Mutating an antibody Fv against a bacterial ribosome-associated protein

The target is a bacterial ribosome-associated protein: MPPRSPIPQPVIVRAVPIELCQFLKFGGLTGTGGEAKQVISQGLVTLNGTVETQKRKKLLAGDQVTYDGKTLVVALA

The starting Fv, numbered sequentially along each chain: VH: EVQLVQSGAEVKKPGESLKISCKGSGYLITFDMFGWVRQMPGKGLEWMGMIFLYNSETRYSPSFQGQVTISADKSITTAYLQWSSLKASDTAMYYCARLDWENNAIAVGPWGQGTLVTVSS VL: DIVMTQTPLSSPVTLGQPASISCRSSQSLLDSSGNNQLSWLQQRPGQPPRLLIYKASTRASGVPDRFSGSGAGTDFTLKISRVEAEDVGVYYCMQTLDFPFTFGGGTKVEIK

Computed backbone of the complex, before any changes:
């Protein structure tokens, strides 16, 4: 069975799509956009349960991003 | 404020189906999570499972997996708990609770008033 | 599953005196951000549960300040500084760190 992800915490964005690296910074998973791009390229971030290495991957409402044991879900205002 | 109103008490026979409901009201709860808790007569609380309202993702505690179905209707902010074939051992009080992220922690409440389900011949 | 162990099972208390309830978890309840995912619930006779404390020590809205939570990691305590008649009921700790969420066995507080 696949491992269960942490309970997602919603992060409200003004519009979708939003880039993965922008979302990591906006959601507080990283302190900077540069840090976001680095951890994505290193394979430390999953999108909907799968490792995602595309720094500018477009996210839509309902997408779940996990980094450092914390899961955020994209929520549209 | 958010309030949870559950469907009324049920008296059933073994083998019958049942679907009980938990309706949320108040502020927008599009991203709310709803949990179901069983309390057998004179016993403590047991977590049954939960549903994420915005996408209908469900998670069941292992002892309830395959025993009940949790579902929701987002358009009326209502969660459901249902049995396809009730057993006498399903006799219990069933509570729903809202789960919300507050100050980087999950707050479990408010709670519904409970639905008493009695299953007897 | 994370096992939650409460002591005592029953706590008869003289009106106006303090009460203290212990909860231990089989593993740390600290999340990756340093927050303890531990809640305390009150269930008065014939009523649904009510959230008292979350994040180990944060009182929920409308909860009197005579209720306080403390502890971290695996050891947590709920204290009632001066027990009132309305505090009679069963108190549960609950972890919300990892699924499935789990409850302690409950502690009955009663006036002797």

All structures and binding effects described here are computed predictions, not measurements.

The first candidate carries light-chain S32→N, replacing a serine that hydrogen-bonds to the backbone of target D68. How should it rank against its parent, the starting Fv?

Result: Above it in predicted binding, so it becomes the parent. The asparagine only grazes target D68 and G69, while heavy-chain L28 gains contact with target I12 and A77. The local contacts do not explain the gain.

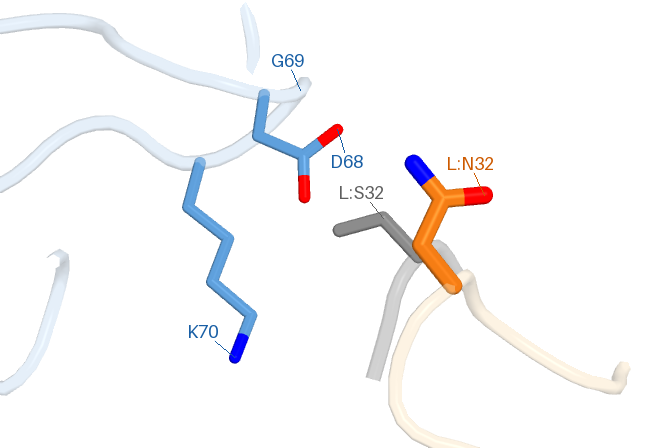
Light-chain S32→N near target D68, G69 and K70, with the old side chain gray, the new one orange and target residues blue. Dashes in these pictures mark polar contacts in a single prediction; only those that persist from model to model count as bonds in the text.

Light-chain S33 hydrogen-bonds to target K70. Is there any binding benefit from S33→L?

Result: None; it is a predicted liability, and the parent stays. No reliable bound arrangement emerges. In this parent, a polar side chain may suit the lysine better.

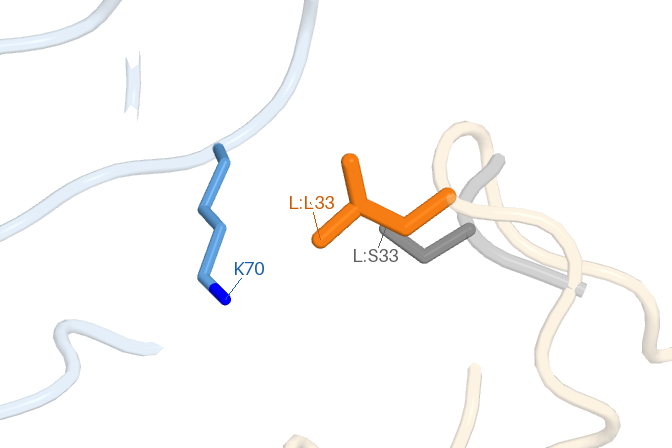
Light-chain S33→L beside target K70.

Heavy-chain D32 grazes target P10, and heavy-chain M33 rests on target P8. What is the expected outcome of D32→N with M33→Y?

Result: Probably improved binding, and both mutations are kept. The Fv shifts, and the tyrosine lies against target I7 and P10 while hydrogen-bonding to the P8 backbone. The asparagine makes no lasting contact. An aromatic ring with a hydrogen-bond donor plausibly suits this proline-rich stretch, though neither mutation is tested alone.

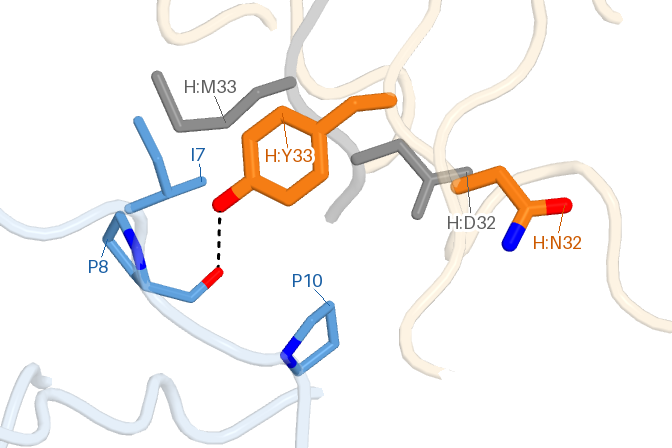
Heavy-chain M33→Y and D32→N with target I7, P8 and P10.

Heavy-chain F31 contacts target I12, A75 and L76. Heavy-chain Y54 also contacts the latter two and hydrogen-bonds to the L76 backbone. Is binding stronger or weaker with F31→G and Y54→I?

Result: Much weaker, by prediction, so neither is kept. Glycine only skims the target, and isoleucine meets target A61 and A75 without the hydrogen bond. Removing both rings probably costs more than new backbone bonds elsewhere repay.

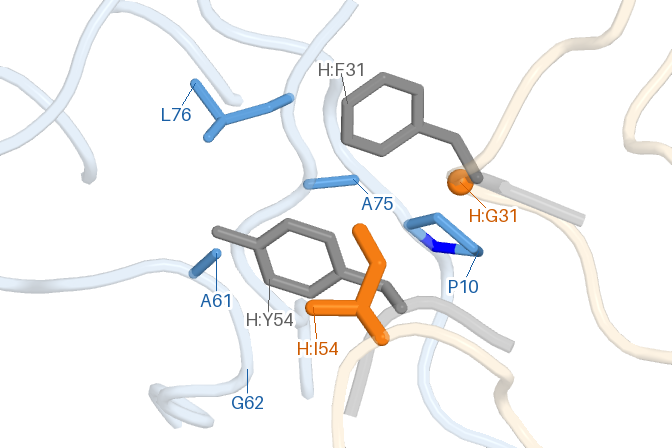
Heavy-chain Y54→I and F31→G near target P10, A61, A75 and L76, with the parent overlaid on the new pose.

In the current parent, light-chain S33 only brushes target K70. Were the binder to carry S33→L now, how would it fare?

Result: Likely worse than the parent, which stays. Leucine rests against target K70, and heavy-chain N104 gains a hydrogen bond to that lysine. These added contacts leave the decline unexplained.

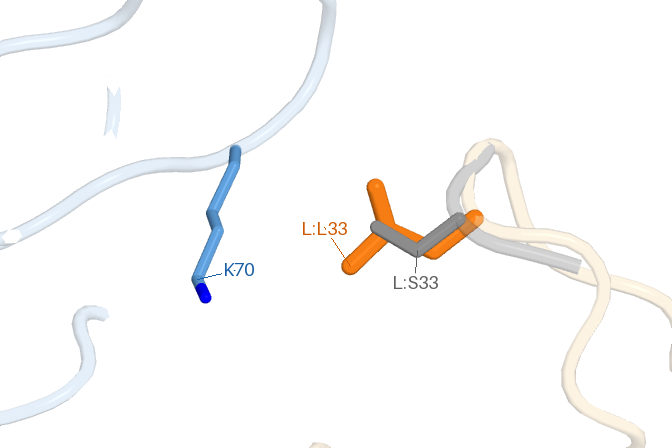
Light-chain S33→L with target K70.

Heavy-chain Y33 contacts target I7 and P10 and hydrogen-bonds to the P8 backbone. Where should Y33→F rank?

Result: Below the parent in predicted binding, so tyrosine stays. Phenylalanine touches target I7 and P8, but the hydrogen bond disappears and the Fv shifts. Since only a hydroxyl is removed, that bond probably helps position the binder.

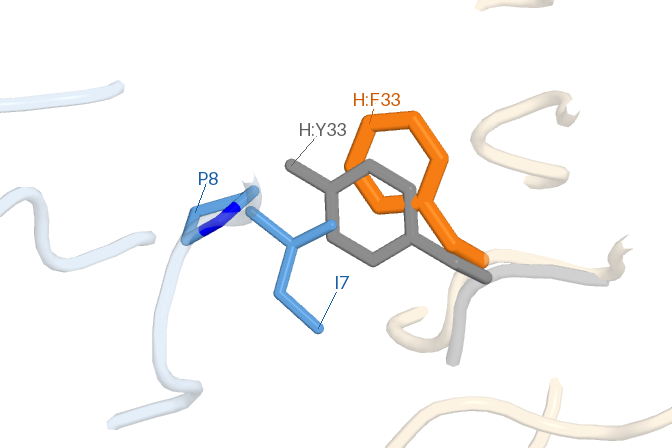
Heavy-chain Y33→F near target I7 and P8, with the parent overlaid on the new pose.

Heavy-chain F31 lies against target I12, A75 and L76, while light-chain Q37 has no stable target contact. Does F31→V with Q37→E bring any benefit?

Result: Yes, a predicted benefit, and both carry forward. Valine settles against target P10 and I12, and glutamate has no stable partner in this model. A compact hydrophobic residue appears sufficient at heavy-chain 31, but the gain cannot be assigned to either mutation.

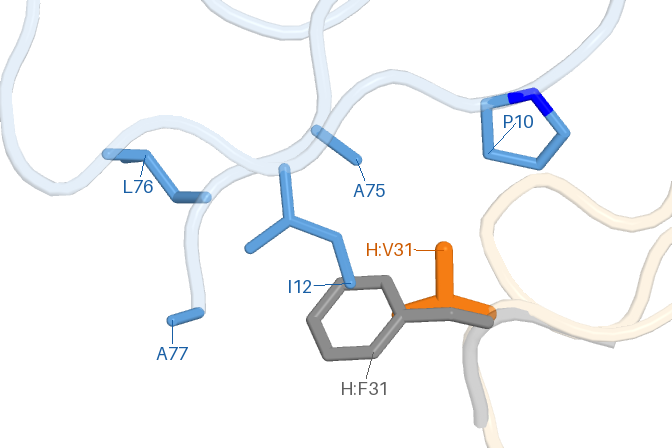
Heavy-chain F31→V among target P10, I12, A75 and L76.

Heavy-chain Y54 contacts target A75 and hydrogen-bonds to the L76 backbone, while light-chain D98 forms a salt bridge with target R4. What should be expected from Y54→S with D98→F?

Result: Probably greatly diminished binding, and the parent stays. Neither new residue holds a target contact, and heavy-chain F52 loses target V73. Serine is presumably too short to replace tyrosine, and phenylalanine cannot form the salt bridge.

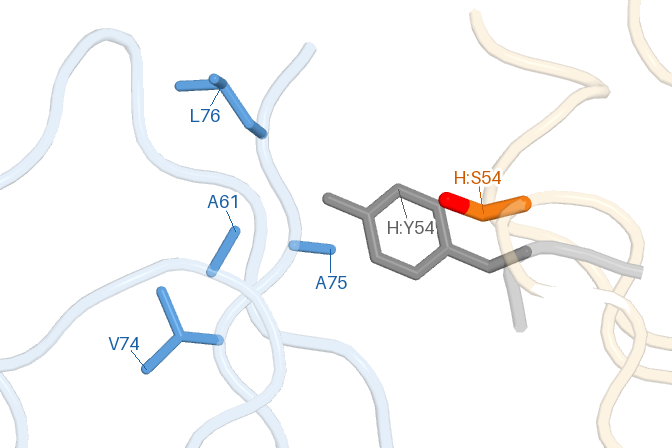
Heavy-chain Y54→S near target A61, V74, A75 and L76.

Heavy-chain Y54→I alone replaces that same tyrosine beside target A75 and L76. Which word fits its binding, stronger or weaker?

Result: Weaker, by a large predicted margin, so tyrosine stays. Isoleucine contacts target A61 instead and loses the bond to the L76 backbone. Hydrophobicity alone seems insufficient here without tyrosine's reach, ring or hydroxyl.

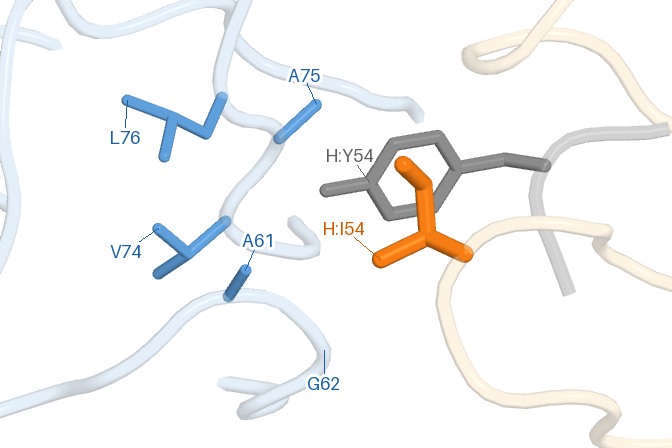
Heavy-chain Y54→I near target A61, G62, A75 and L76.

Heavy-chain Y33 touches target I7 and P10 and bonds to the P8 backbone, while light-chain S33 hydrogen-bonds to target K70. How would a binder with heavy-chain Y33→W and light-chain S33→L fare?

Result: Likely better than the parent, which it replaces. Tryptophan covers target I7, P8 and P10 and preserves the backbone bond, while leucine leans on target K70. Heavy-chain N104 gains hydrogen bonds to target Q9 and the G27 backbone. Because the leucine alone hurts earlier parents, the broader ring with its NH donor is the likelier contributor, though it is not isolated.

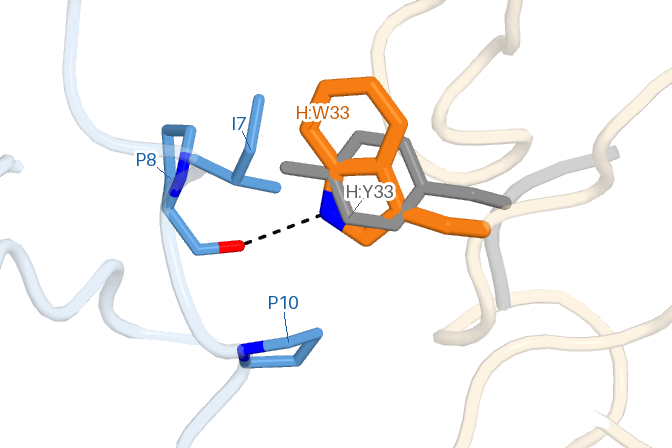
Heavy-chain Y33→W with target I7, P8 and P10.

Heavy-chain L28 and M50 contact target I12 and I7, respectively. How should L28→V with M50→I rank?

Result: Below the parent in predicted binding, and both are dropped. Isoleucine still meets target I7, but valine loses I12. Shorter reach may matter, as may the altered branching at either position.

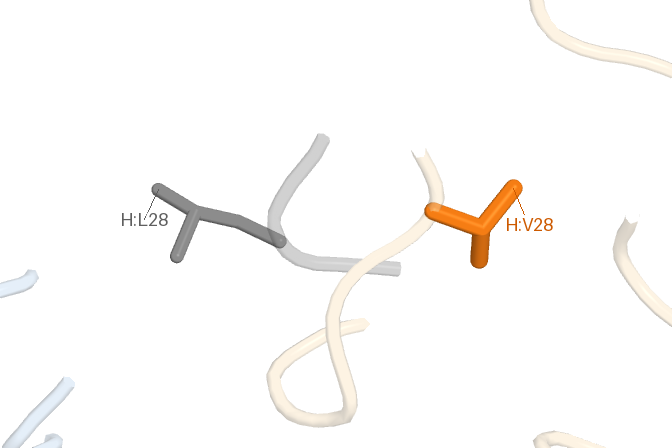
Heavy-chain L28→V, with the parent overlaid on the new pose and no target residue close enough to draw.

Heavy-chain N104 hydrogen-bonds to target Q9, the G27 backbone and, through its own backbone, K70. Light-chain F99 contacts target I7. Is there any benefit from N104→F with F99→H?

Result: None; the pair is a predicted liability and is discarded. The new phenylalanine meets target G28, L29, K70 and L72 but keeps only the bond made by its own backbone. Histidine merely brushes target R4 and I7. The added packing apparently fails to offset the lost polar bonds and looser contact with target I7.

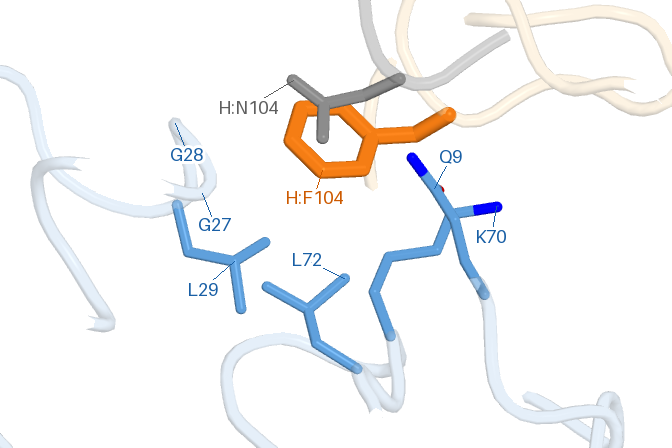
Heavy-chain N104→F among target Q9, G27, G28, L29, K70 and L72.

Heavy-chain E57 hydrogen-bonds to target Q64. Heavy-chain R59 bonds to the backbone of target S5 and P6 and lies against I7. What is the expected outcome of E57→T with R59→W?

Result: Probably much poorer binding, so the parent stays. Threonine has no lasting contact, tryptophan rests on target I7 and P8, and heavy-chain N104 loses its target hydrogen bonds. Nonpolar contact seems a poor substitute for this polar network.

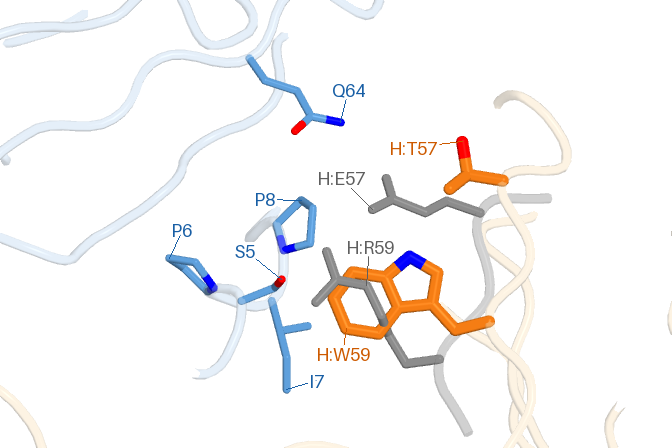
Heavy-chain R59→W and E57→T with target S5, P6, I7, P8 and Q64.

Light-chain D31 sits against target K70 and forms a salt bridge with it. Does D31→E make binding stronger or weaker?

Result: Neither; it is predicted to be about equal, and the parent is retained. Glutamate makes the same contacts, suggesting that charge matters more here than exact length.

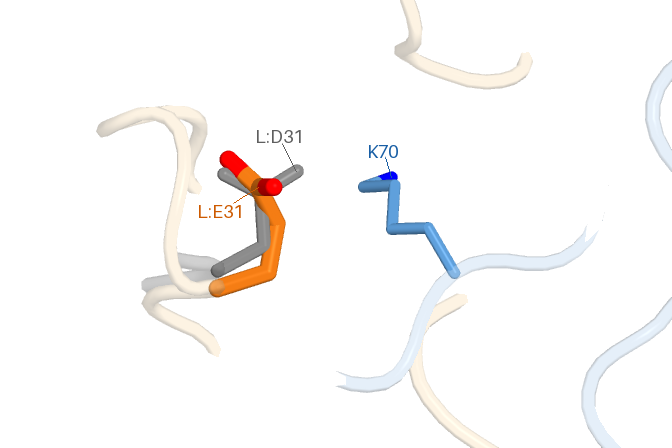
Light-chain D31→E beside target K70.

Heavy-chain M50 touches target I7, and heavy-chain W101 spans target I7 through P10. With M50→I and W101→S, how would the binder fare?

Result: Likely far worse than the parent, which stays. The complex cannot be modelled with confidence. Losing the broad tryptophan surface is the probable cause, since the earlier candidate with M50→I still docks, but the effects are not separated.

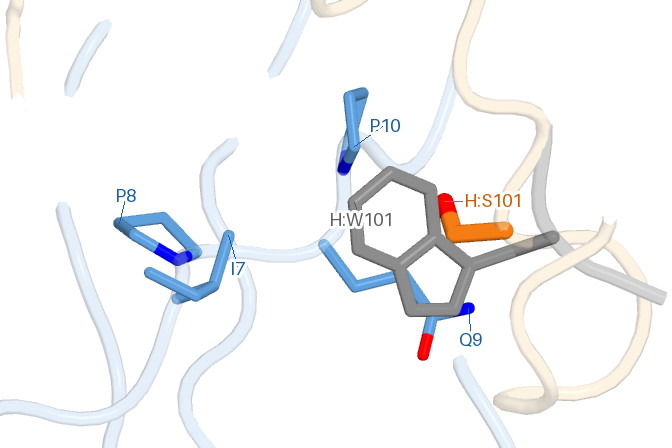
Heavy-chain W101→S near target I7, P8, Q9 and P10, with the candidate overlaid on the parent's pose.

Heavy-chain W33 covers target I7, P8 and P10 and bonds to the P8 backbone, while light-chain D98 now only grazes target R4. Where should W33→M with D98→P rank?

Result: Far below the parent in predicted binding, and neither is kept. No dependable docking emerges. Methionine lacks both ring and donor, and proline may also distort the light-chain loop.

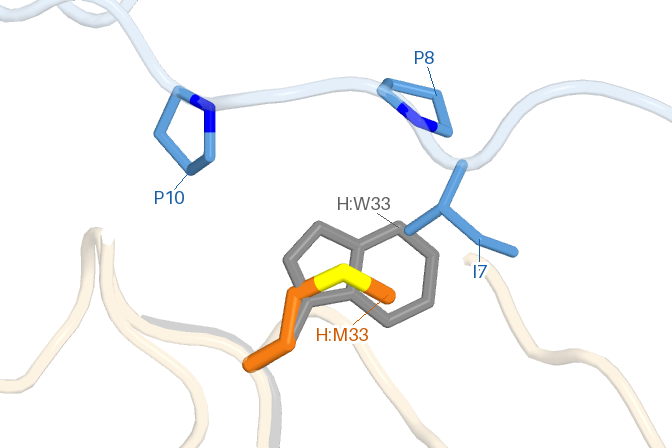
Heavy-chain W33→M near target I7, P8 and P10, with the candidate overlaid on the parent's pose.

Heavy-chain L28 rests on target I12, and light-chain P100 skims target R4. Does L28→V with P100→L offer any benefit?

Result: None; it is a large predicted liability, and the parent stays. Valine keeps target I12 and the new leucine meets target R4, while heavy-chain R59 loses target I7. These contacts hardly explain so large a drop; the proline may help shape its loop.

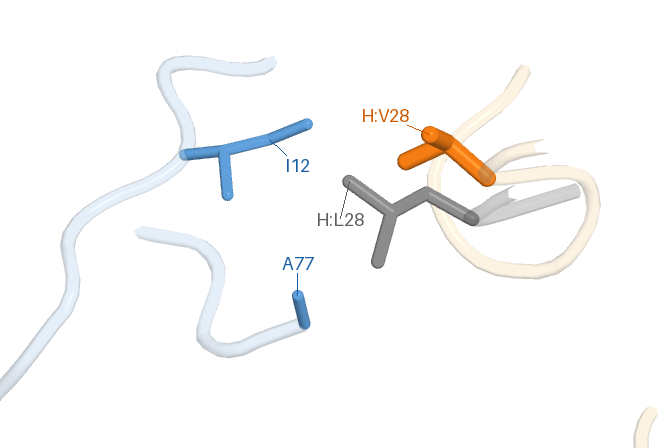
Heavy-chain L28→V near target I12 and A77.

Light-chain D31 forms a salt bridge with target K70, and light-chain F99 lies against target I7. What should be expected from D31→G with F99→D?

Result: Probably diminished binding, so both are dropped. The new aspartate forms a salt bridge with target R4 and still touches I7. However, glycine makes no stable contact, and light-chain E37 loses the bridge to target K70 that it makes in the parent. The new charge pair apparently cannot repay those losses.

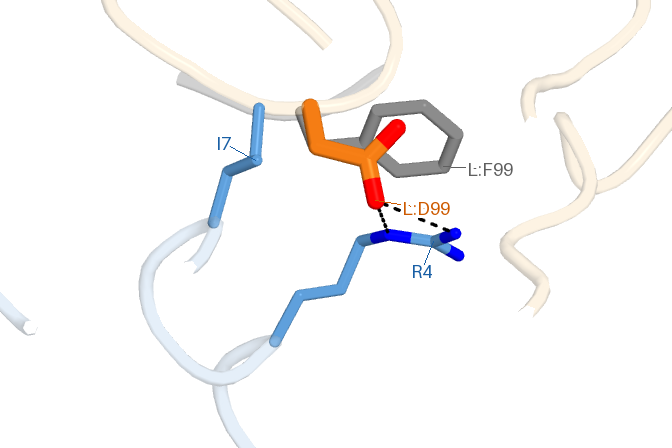
Light-chain F99→D with target R4 and I7.

The best design overall combines heavy-chain F31→V, D32→N and M33→W with light-chain S32→N, S33→L and Q37→E. Its interface is confidently modelled, and it is predicted to bind far better than the starting Fv.

Its sequence: VH: EVQLVQSGAEVKKPGESLKISCKGSGYLITVNWFGWVRQMPGKGLEWMGMIFLYNSETRYSPSFQGQVTISADKSITTAYLQWSSLKASDTAMYYCARLDWENNAIAVGPWGQGTLVTVSS VL: DIVMTQTPLSSPVTLGQPASISCRSSQSLLDNLGNNELSWLQQRPGQPPRLLIYKASTRASGVPDRFSGSGAGTDFTLKISRVEAEDVGVYYCMQTLDFPFTFGGGTKVEIK

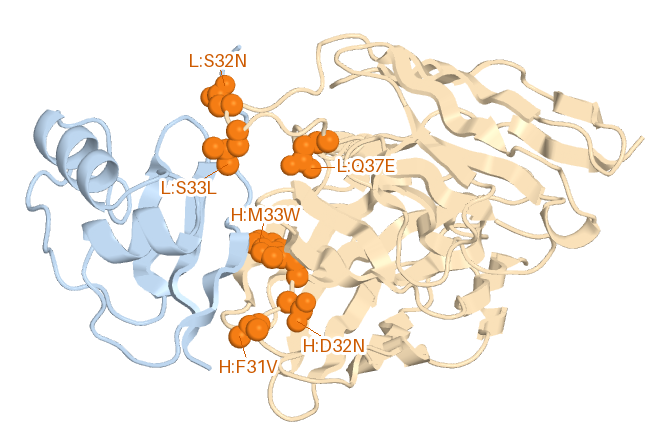
The whole final complex, with the target pale blue, the binder pale orange and side chains that differ from the start as orange spheres.

The predictions favor a binder that covers target I7 through P10 with aromatic surface and hydrogen-bonds to exposed backbone. Heavy-chain 33 does best with a ring bearing a donor, alongside heavy-chain W101, while heavy-chain M50 and light-chain F99 and F101 surround target I7. Heavy-chain 54 favors tyrosine, which reaches target A75 and the L76 backbone. Heavy-chain L28 and V31 supply aliphatic contact with target I12.

Around this core, the predictions favor polar partners: heavy-chain E57, R59 and N104 for hydrogen bonds, light-chain N32 beside target D68, and acidic residues at light-chain 31 and 37 for target K70. Much of that evidence comes from paired mutations, so individual contributions remain uncertain. The models disfavor shrinking the central aromatics, exchanging hydrogen-bond networks for hydrophobic bulk and, more tentatively, adding or removing proline around light-chain 98 to 100.